The target is [ribosomal protein bS18]-alanine N-acetyltransferase from Acidobacteriota.

Target sequence: MAQSLIRPIDTSHIADLISIANETNLNHWSATGYLDELKNPLSIMLRLADDENQTIGFIVGRIVAASDNDTSVDGEIYNIGVRESRHGHGFGQMLLDSFTAKCREHEARSIWLEVRCSNSRAIRLYARNGFENVSIRTDLYSDPREDGILMRRML

Starting nanobody, numbered sequentially: QVQLQESGGGSVQAGGSLKLSCAASGRTSSTYAMGWFRQAPGQDREFVATINRFGETIYADSVKGRFTISRDNAKNTGYLQMNSLKPEDTAVYYCAAVPLPRRFSRDVYYYWGQGTQVTVSS

Structure prediction before any mutation:
Amino acid sequence: MAQSLIRPIDTSHIADLISIANETNLNHWSATGYLDELKNPLSIMLRLADDENQTIGFIVGRIVAASDNDTSVDGEIYNIGVRESRHGHGFGQMLLDSFTAKCREHEARSIWLEVRCSNSRAIRLYARNGFENVSIRTDLYSDPREDGILMRRML
Amino acid sequence: QVQLQESGGGSVQAGGSLKLSCAASGRTSSTYAMGWFRQAPGQDREFVATINRFGETIYADSVKGRFTISRDNAKNTGYLQMNSLKPEDTAVYYCAAVPLPRRFSRDVYYYWGQGTQVTVSS
Repeated sequence: MAQSLIRPIDTSHIADLISIANETNLNHWSATGYLDELKNPLSIMLRLADDENQTIGFIVGRIVAASDNDTSVDGEIYNIGVRESRHGHGFGQMLLDSFTAKCREHEARSIWLEVRCSNSRAIRLYARNGFENVSIRTDLYSDPREDGILMRRML
Repeated sequence: QVQLQESGGGSVQAGGSLKLSCAASGRTSSTYAMGWFRQAPGQDREFVATINRFGETIYADSVKGRFTISRDNAKNTGYLQMNSLKPEDTAVYYCAAVPLPRRFSRDVYYYWGQGTQVTVSS
């Protein structure tokens, strides 16, 4: 029996997502932002639940158009986070694998994301999963101000 | 540009059923998902349900287990089966169509139908 499972996110989990995001210095989304995203049929919103069904990590992203005149789609990751106390157990990898599987079900050609240049843990996770640097986004982040990296994985 | 035409609204007693239809025309190949929203007098438009092109569905908590959204891609038509209707379900029901957003856009854009009245009497 697996000790942790990937499960859908619903409205009861939003406080947990905010808590994890704050703890791990992710992009700041309001509760209303997450609630609106839950209603979006293009969204992929998954949580990692422990044996007590407590949310210990999550991933949020979307299916988007690859171009204006093309029916091809890409995946986009907005936030991925694991509770700080639960790091080092492969949970980030599990979330990324599950998001990738959803993207493949939607026939996405690639997955895109933006990440702080200083976020070495996330960058290493992405790199070993076939994400490559595409460009640097100057001053993409605030609090503190920091460059971001645009990364892409071909599927 | 997608045009949406709702039908199937009407009056029904509490506990009854209605099935709404939404026929889409125009540039329907750009539509990724279809959905239903509703608006009661003096209230904001409220999300009811969506279905994407792979049949994955999302429901508002207030309608789960009573309403079923479906689509027929060959007819470019979406449906909302409404069972166990309550007076609280009385509203104008709007069909919505959702195109794929552009990369790193935050906006979700909806095309809207004209609406169809559903009235549930006690």

All structures and binding effects here are computed, not measured, and may be mistaken.

What do p.Thr50Asp and p.Asn52Trp do in the starting nanobody's CDR2?

Prediction: The mutant falls far behind this baseline. Thr50 originally rests against target Pro41, while Asn52 grazes Pro41 and His106. The mutant has no reliable pose, but a charge against proline and a bulky indole beside it may both fit poorly.

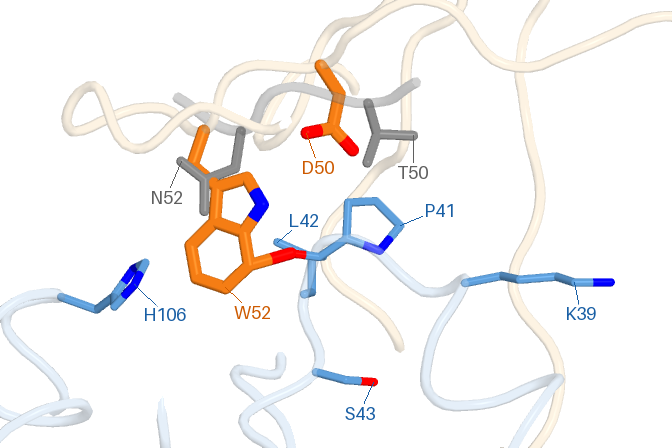
Mutations p.Thr50Asp and p.Asn52Trp near target Pro41 and His106, with old side chains gray, new ones orange and target residues blue. Only one of the repeated predictions is pictured each time, with dashes for its possible hydrogen bonds; only those that persist from model to model count as bonds in the text.

How about p.Tyr32Leu in CDR1 with p.Glu56Pro in CDR2?

Prediction: Binding is predicted to be severely impaired. Tyr32 lies against target Leu42, Glu56 forms a salt bridge with target Lys102, and both hydrogen-bond to His106. Neither new side chain can supply these polar bonds, which may explain why the model cannot place the mutant confidently.

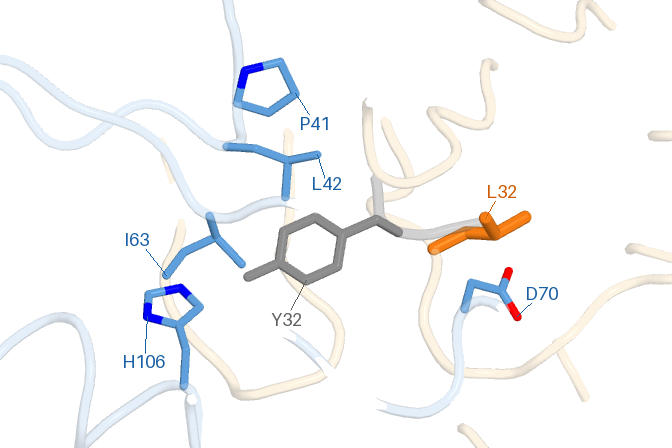
Mutation p.Tyr32Leu near target Pro41, Leu42 and His106.

What if p.Tyr32Leu is paired with p.Asp107Glu in CDR3?

Prediction: The pair is inferior by the score. Asp107 only brushes target Arg62, and glutamate keeps its charge, so suspicion falls on the lost ring at 32. Without a dependable pose, that remains an inference.

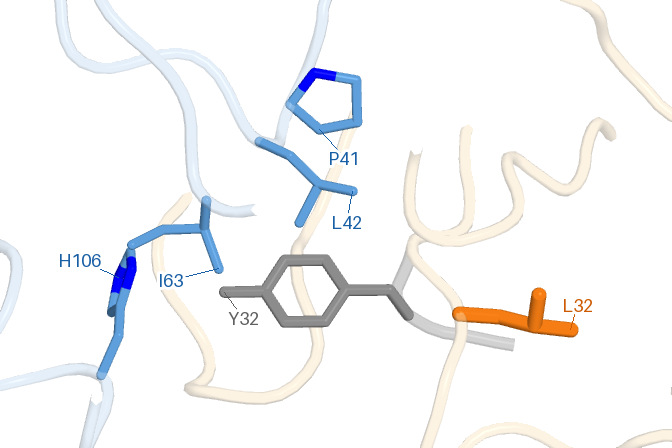
Mutation p.Tyr32Leu beside target Leu42, Ile63 and His106.

Where do p.Arg53Gly and p.Phe54Val in CDR2 lead, together with p.Arg103Ile in CDR3?

Prediction: Predicted affinity falls sharply. In the baseline, Arg53 skims target Thr71, Val73 and His106, Phe54 leans on His106, and Arg103 pairs with Asp74 while lying against Trp112. All three replacements are shorter and may lose that reach, though the mutant's pose is uncertain.

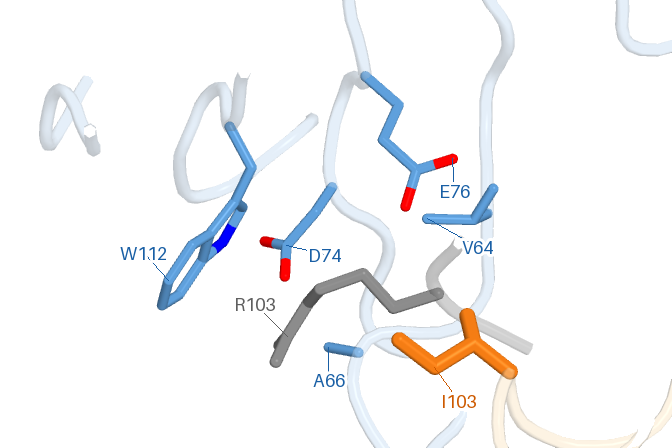
Mutation p.Arg103Ile, laid onto the earlier pose, near target Asp74 and Trp112.

What follows from combining p.Tyr32Leu, p.Arg103Ser and p.Ser105His?

Prediction: This mutant comes out far behind, with no trustworthy pose. It gives up the ring by target Leu42 and the long side chain by Trp112. Ser105, in CDR3, has a backbone hydrogen bond with target Arg62, which histidine could in principle keep. The blame cannot be apportioned.

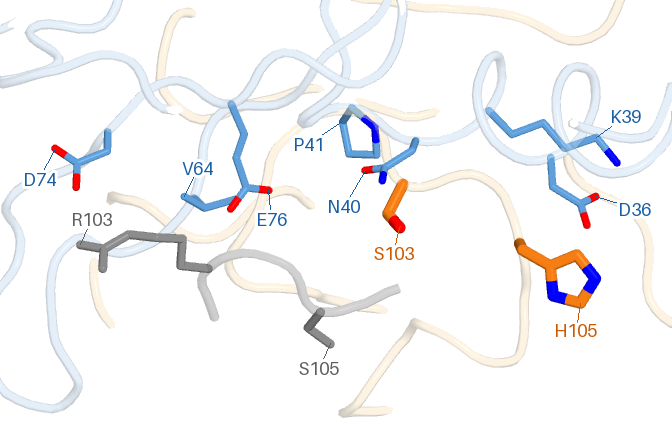
Mutations p.Arg103Ser and p.Ser105His, laid onto the earlier pose, with target Asn40, Val64 and Asp74.

How does p.Tyr32Ala fare with p.Leu100Ile and p.Arg102Glu in CDR3?

Prediction: The combination is predicted to impair binding. Leu100 sits against target Ile63, Val64, Ala65 and Val73, and Arg102 forms a salt bridge with Asp68. No convincing pose emerges. Glutamate would be expected to repel Asp68, while alanine removes the ring and isoleucine reshapes a hydrophobic contact.

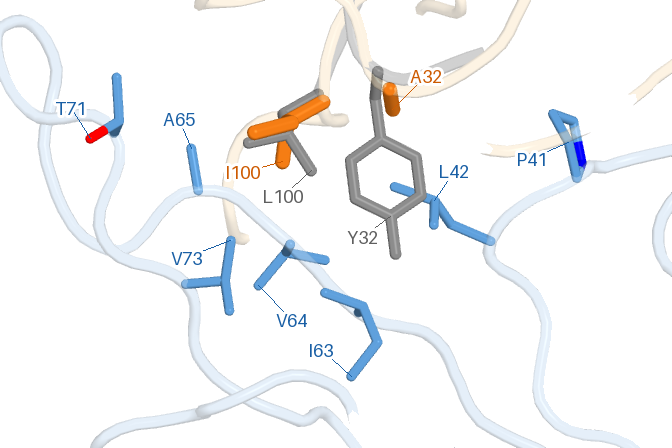
Mutations p.Leu100Ile and p.Tyr32Ala near target Leu42, Ile63 and Val73.

What happens with p.Asn52Tyr, p.Arg103Trp and p.Ser105Lys?

Prediction: The score puts this mutant far below the baseline. Bulkier residues arrive beside target Pro41, Trp112 and Arg62, respectively. Crowding, or repulsion between lysine and Arg62, is plausible, but the pose is too uncertain to tell.

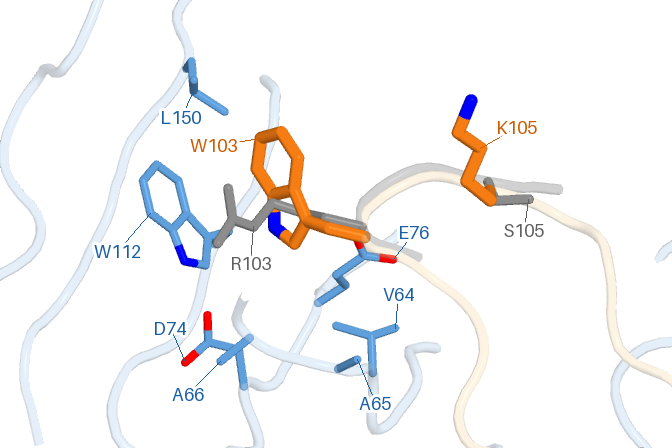
Mutations p.Arg103Trp and p.Ser105Lys with target Asp74, Glu76 and Trp112.

What about p.Ile58Asn in CDR2 with p.Phe104Leu and p.Asp107Leu in CDR3?

Prediction: Predicted affinity drops steeply, and the binder finds no settled placement. Ile58 covers target Lys39 and Pro41, a contact that polar asparagine may serve poorly. Phe104 lies among target Glu76, Trp112, Leu113, Glu114 and Leu150, and Asp107 offers a negative charge near Arg62. Any of the changes could contribute.

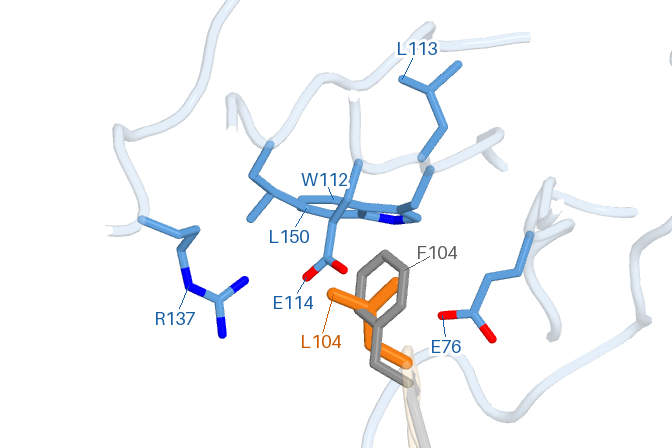
Mutation p.Phe104Leu among target Glu76, Trp112 and Leu150.

How do p.Tyr32Phe, p.Pro101Val and p.Phe104Gly work together?

Prediction: They come out ahead and become the baseline. Phe32 loses tyrosine's hydrogen bond but now contacts target Pro41, Ile63 and His106 as well as Leu42, suggesting that this largely nonpolar patch suits a plain ring.

In CDR3, Val101 gives up proline's contacts with target Leu42 and Val64 but keeps the backbone hydrogen bond with Ala65. Gly104 likewise keeps only its backbone bond to target Glu76, and Arg103 loses its salt bridge to Asp74. Those lost contacts appear dispensable here, although no single mutation can claim the gain.

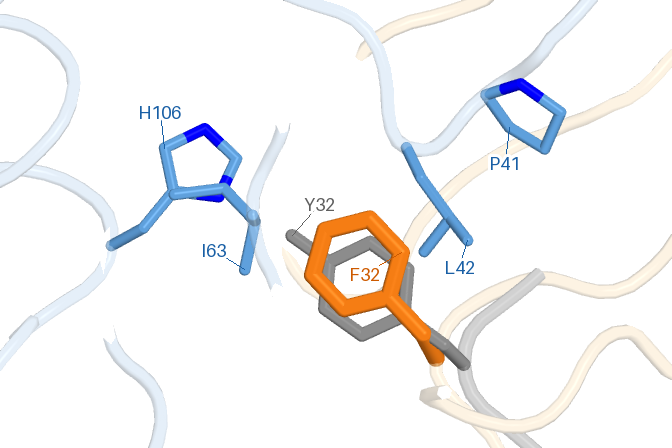
Mutation p.Tyr32Phe among target Pro41, Leu42, Ile63 and His106.

On this baseline, what do p.Val101Gln and p.Ser105Pro change?

Prediction: Predicted affinity is essentially unchanged, so the baseline stays. Gln101 retains the backbone bond with target Ala65 and touches Leu42, as Val98 now does. Pro105 loses serine's faint contact with target Arg62 and Tyr78. These small shifts may cancel or simply matter little.

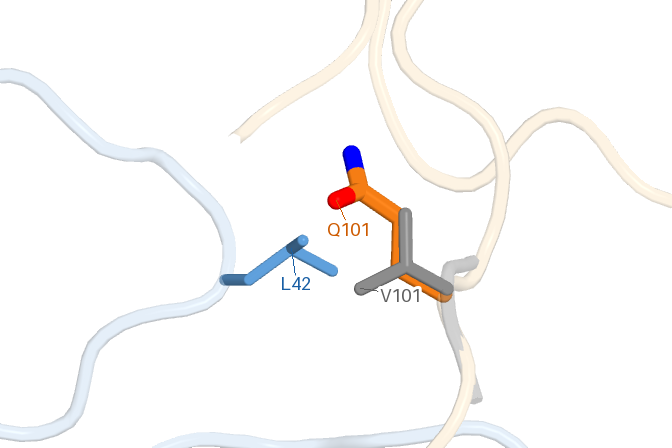
Mutation p.Val101Gln beside target Leu42.

What is the effect of p.Glu56Tyr with p.Val101Tyr?

Prediction: Binding is predicted to suffer badly, with no credible pose. Tyr56 escapes glutamate's like-charge neighbor, target Glu105, but cannot form the salt bridge to Lys102. That loss may matter, as may a large ring at 101, where the backbone meets target Ala65.

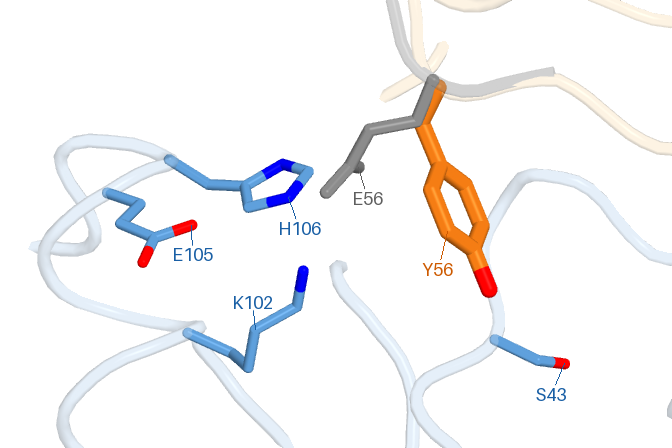
Mutation p.Glu56Tyr, laid onto the earlier pose, near target Lys102, Glu105 and His106.

What do p.Phe54Lys and p.Arg103Tyr bring?

Prediction: The mutant is far inferior by the score. Lys54 keeps contact with target His106 and adds a hydrogen bond to the Glu105 backbone. Tyr103 meets target Glu76 and Glu114, whereas arginine lay on Val64 and Trp112. Binder Ile58 loses target Lys39, and Leu100 trades Val73 for Leu42. The lost packing may outweigh the new bond, but the contacts do not clearly explain so large a drop.

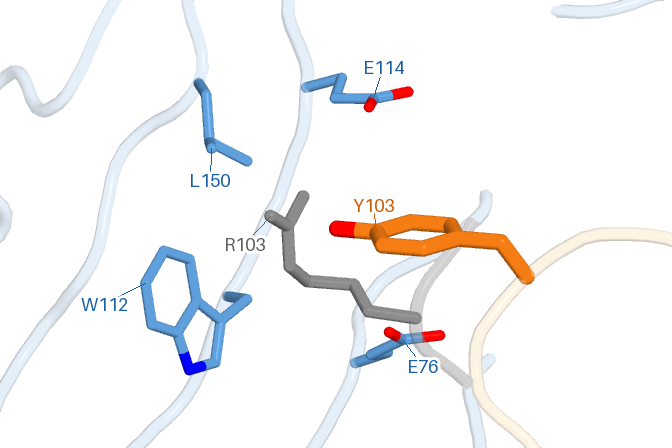
Mutation p.Arg103Tyr, with the old binder laid onto the new pose, near target Glu76, Trp112 and Glu114.

What comes of p.Phe32Leu, p.Val101Ile and p.Gly104Gln?

Prediction: This mutant trails the baseline by a wide margin and cannot be placed reliably. Leucine again replaces the ring against target Pro41, Leu42, Ile63 and His106, a likely cost. Positions 101 and 104 bond through their backbones to target Ala65 and Glu76, and larger side chains might disturb that fit.

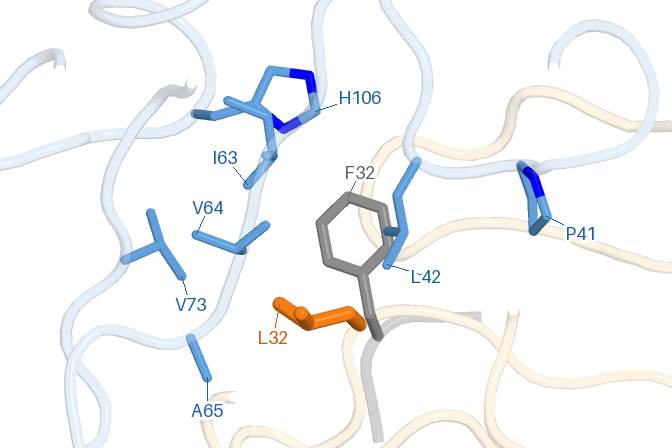
Mutation p.Phe32Leu among target Pro41, Leu42, Ile63 and His106.

How about p.Ser30Arg in CDR1 with p.Phe54Ile?

Prediction: The pair is predicted to improve binding and is carried forward. Ser30 has no lasting target contact, whereas Arg30 lies along target Asp68 and hydrogen-bonds to the backbone of Ser67, Asp68 and Asp70. Its long side chain and multiple donors seem well suited to this acidic loop.

Ile54 extends phenylalanine's contact with target His106 to Glu105. Binder Arg53 gains bonds to the backbone of target Thr71 and His106, and Val98 reaches Leu42. The two mutations share the credit.

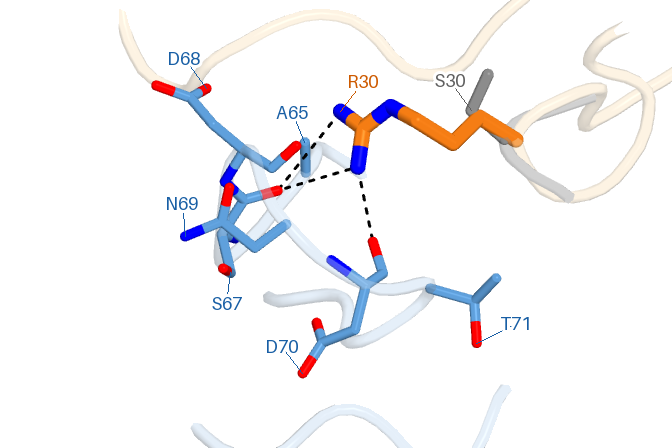
Mutation p.Ser30Arg beside target Ser67, Asp68 and Asp70.

What do p.Val98Leu and p.Val101Pro do in CDR3?

Prediction: Predicted affinity falls, and the baseline stands. Leu98 touches target Pro41 and Leu42 just as valine does, while Pro101 keeps the Ala65 bond and regains Leu42 and Val64. Binder Arg27 and Arg30 gain polar contacts with target Asp68, and Leu100 reaches Val64, but Ala33 loses Pro41. With mostly gains, the contacts do not explain the decline.

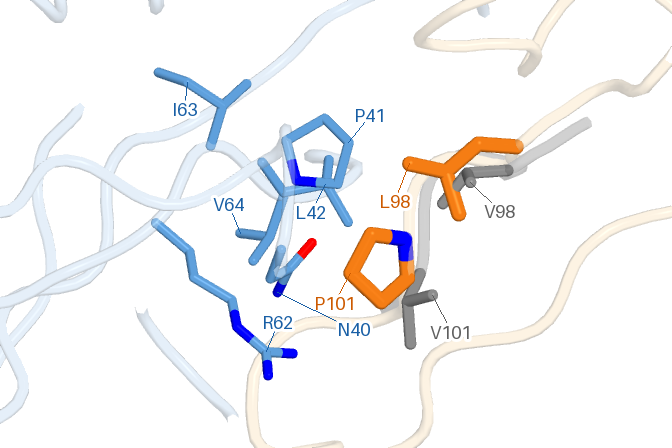
Mutations p.Val98Leu and p.Val101Pro near target Pro41, Leu42 and Val64.

The best design therefore carries p.Ser30Arg, p.Tyr32Phe, p.Phe54Ile, p.Pro101Val and p.Phe104Gly. It comes out far ahead of the start in the prediction, with moderate confidence in its interface.

Final sequence: QVQLQESGGGSVQAGGSLKLSCAASGRTSRTFAMGWFRQAPGQDREFVATINRIGETIYADSVKGRFTISRDNAKNTGYLQMNSLKPEDTAVYYCAAVPLVRRGSRDVYYYWGQGTQVTVSS

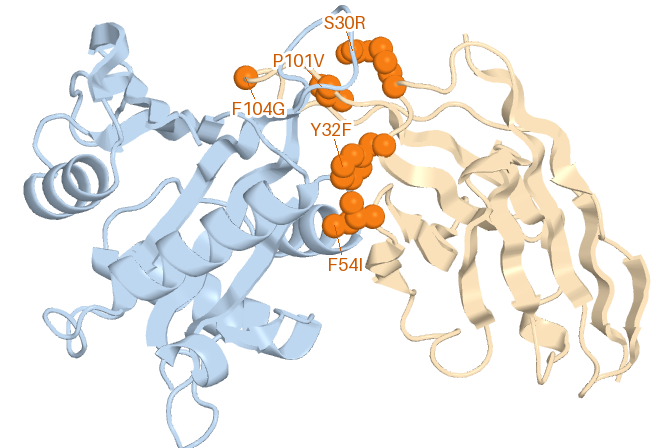
The final complex, with the target pale blue, the binder pale orange and side chains that differ from the start as orange spheres.

What does this target want from a binder? The predictions favor covering its Pro41 and Leu42 with an aromatic ring at binder position 32, supported by compact Ala33, Thr50 and Val98. They favor nonpolar Ile54 against target Glu105 and His106, and Leu100 against Ala65 and Val73. Around these, Arg30 and Arg102 engage the target's Asp68 loop, Arg53 bonds to target backbone, Glu56 pairs with Lys102, and Arg103 lies along Val64 and Trp112. Positions 101 and 104 contribute backbone bonds to target Ala65 and Glu76, with valine or glutamine accepted at 101 and glycine at 104.

The predictions argue against losing the ring at 32, adding bulk at 52, removing the acid at 56, reversing the charge at 102 or replacing Arg103. Because every mutation is tested alongside others, these preferences remain inferences.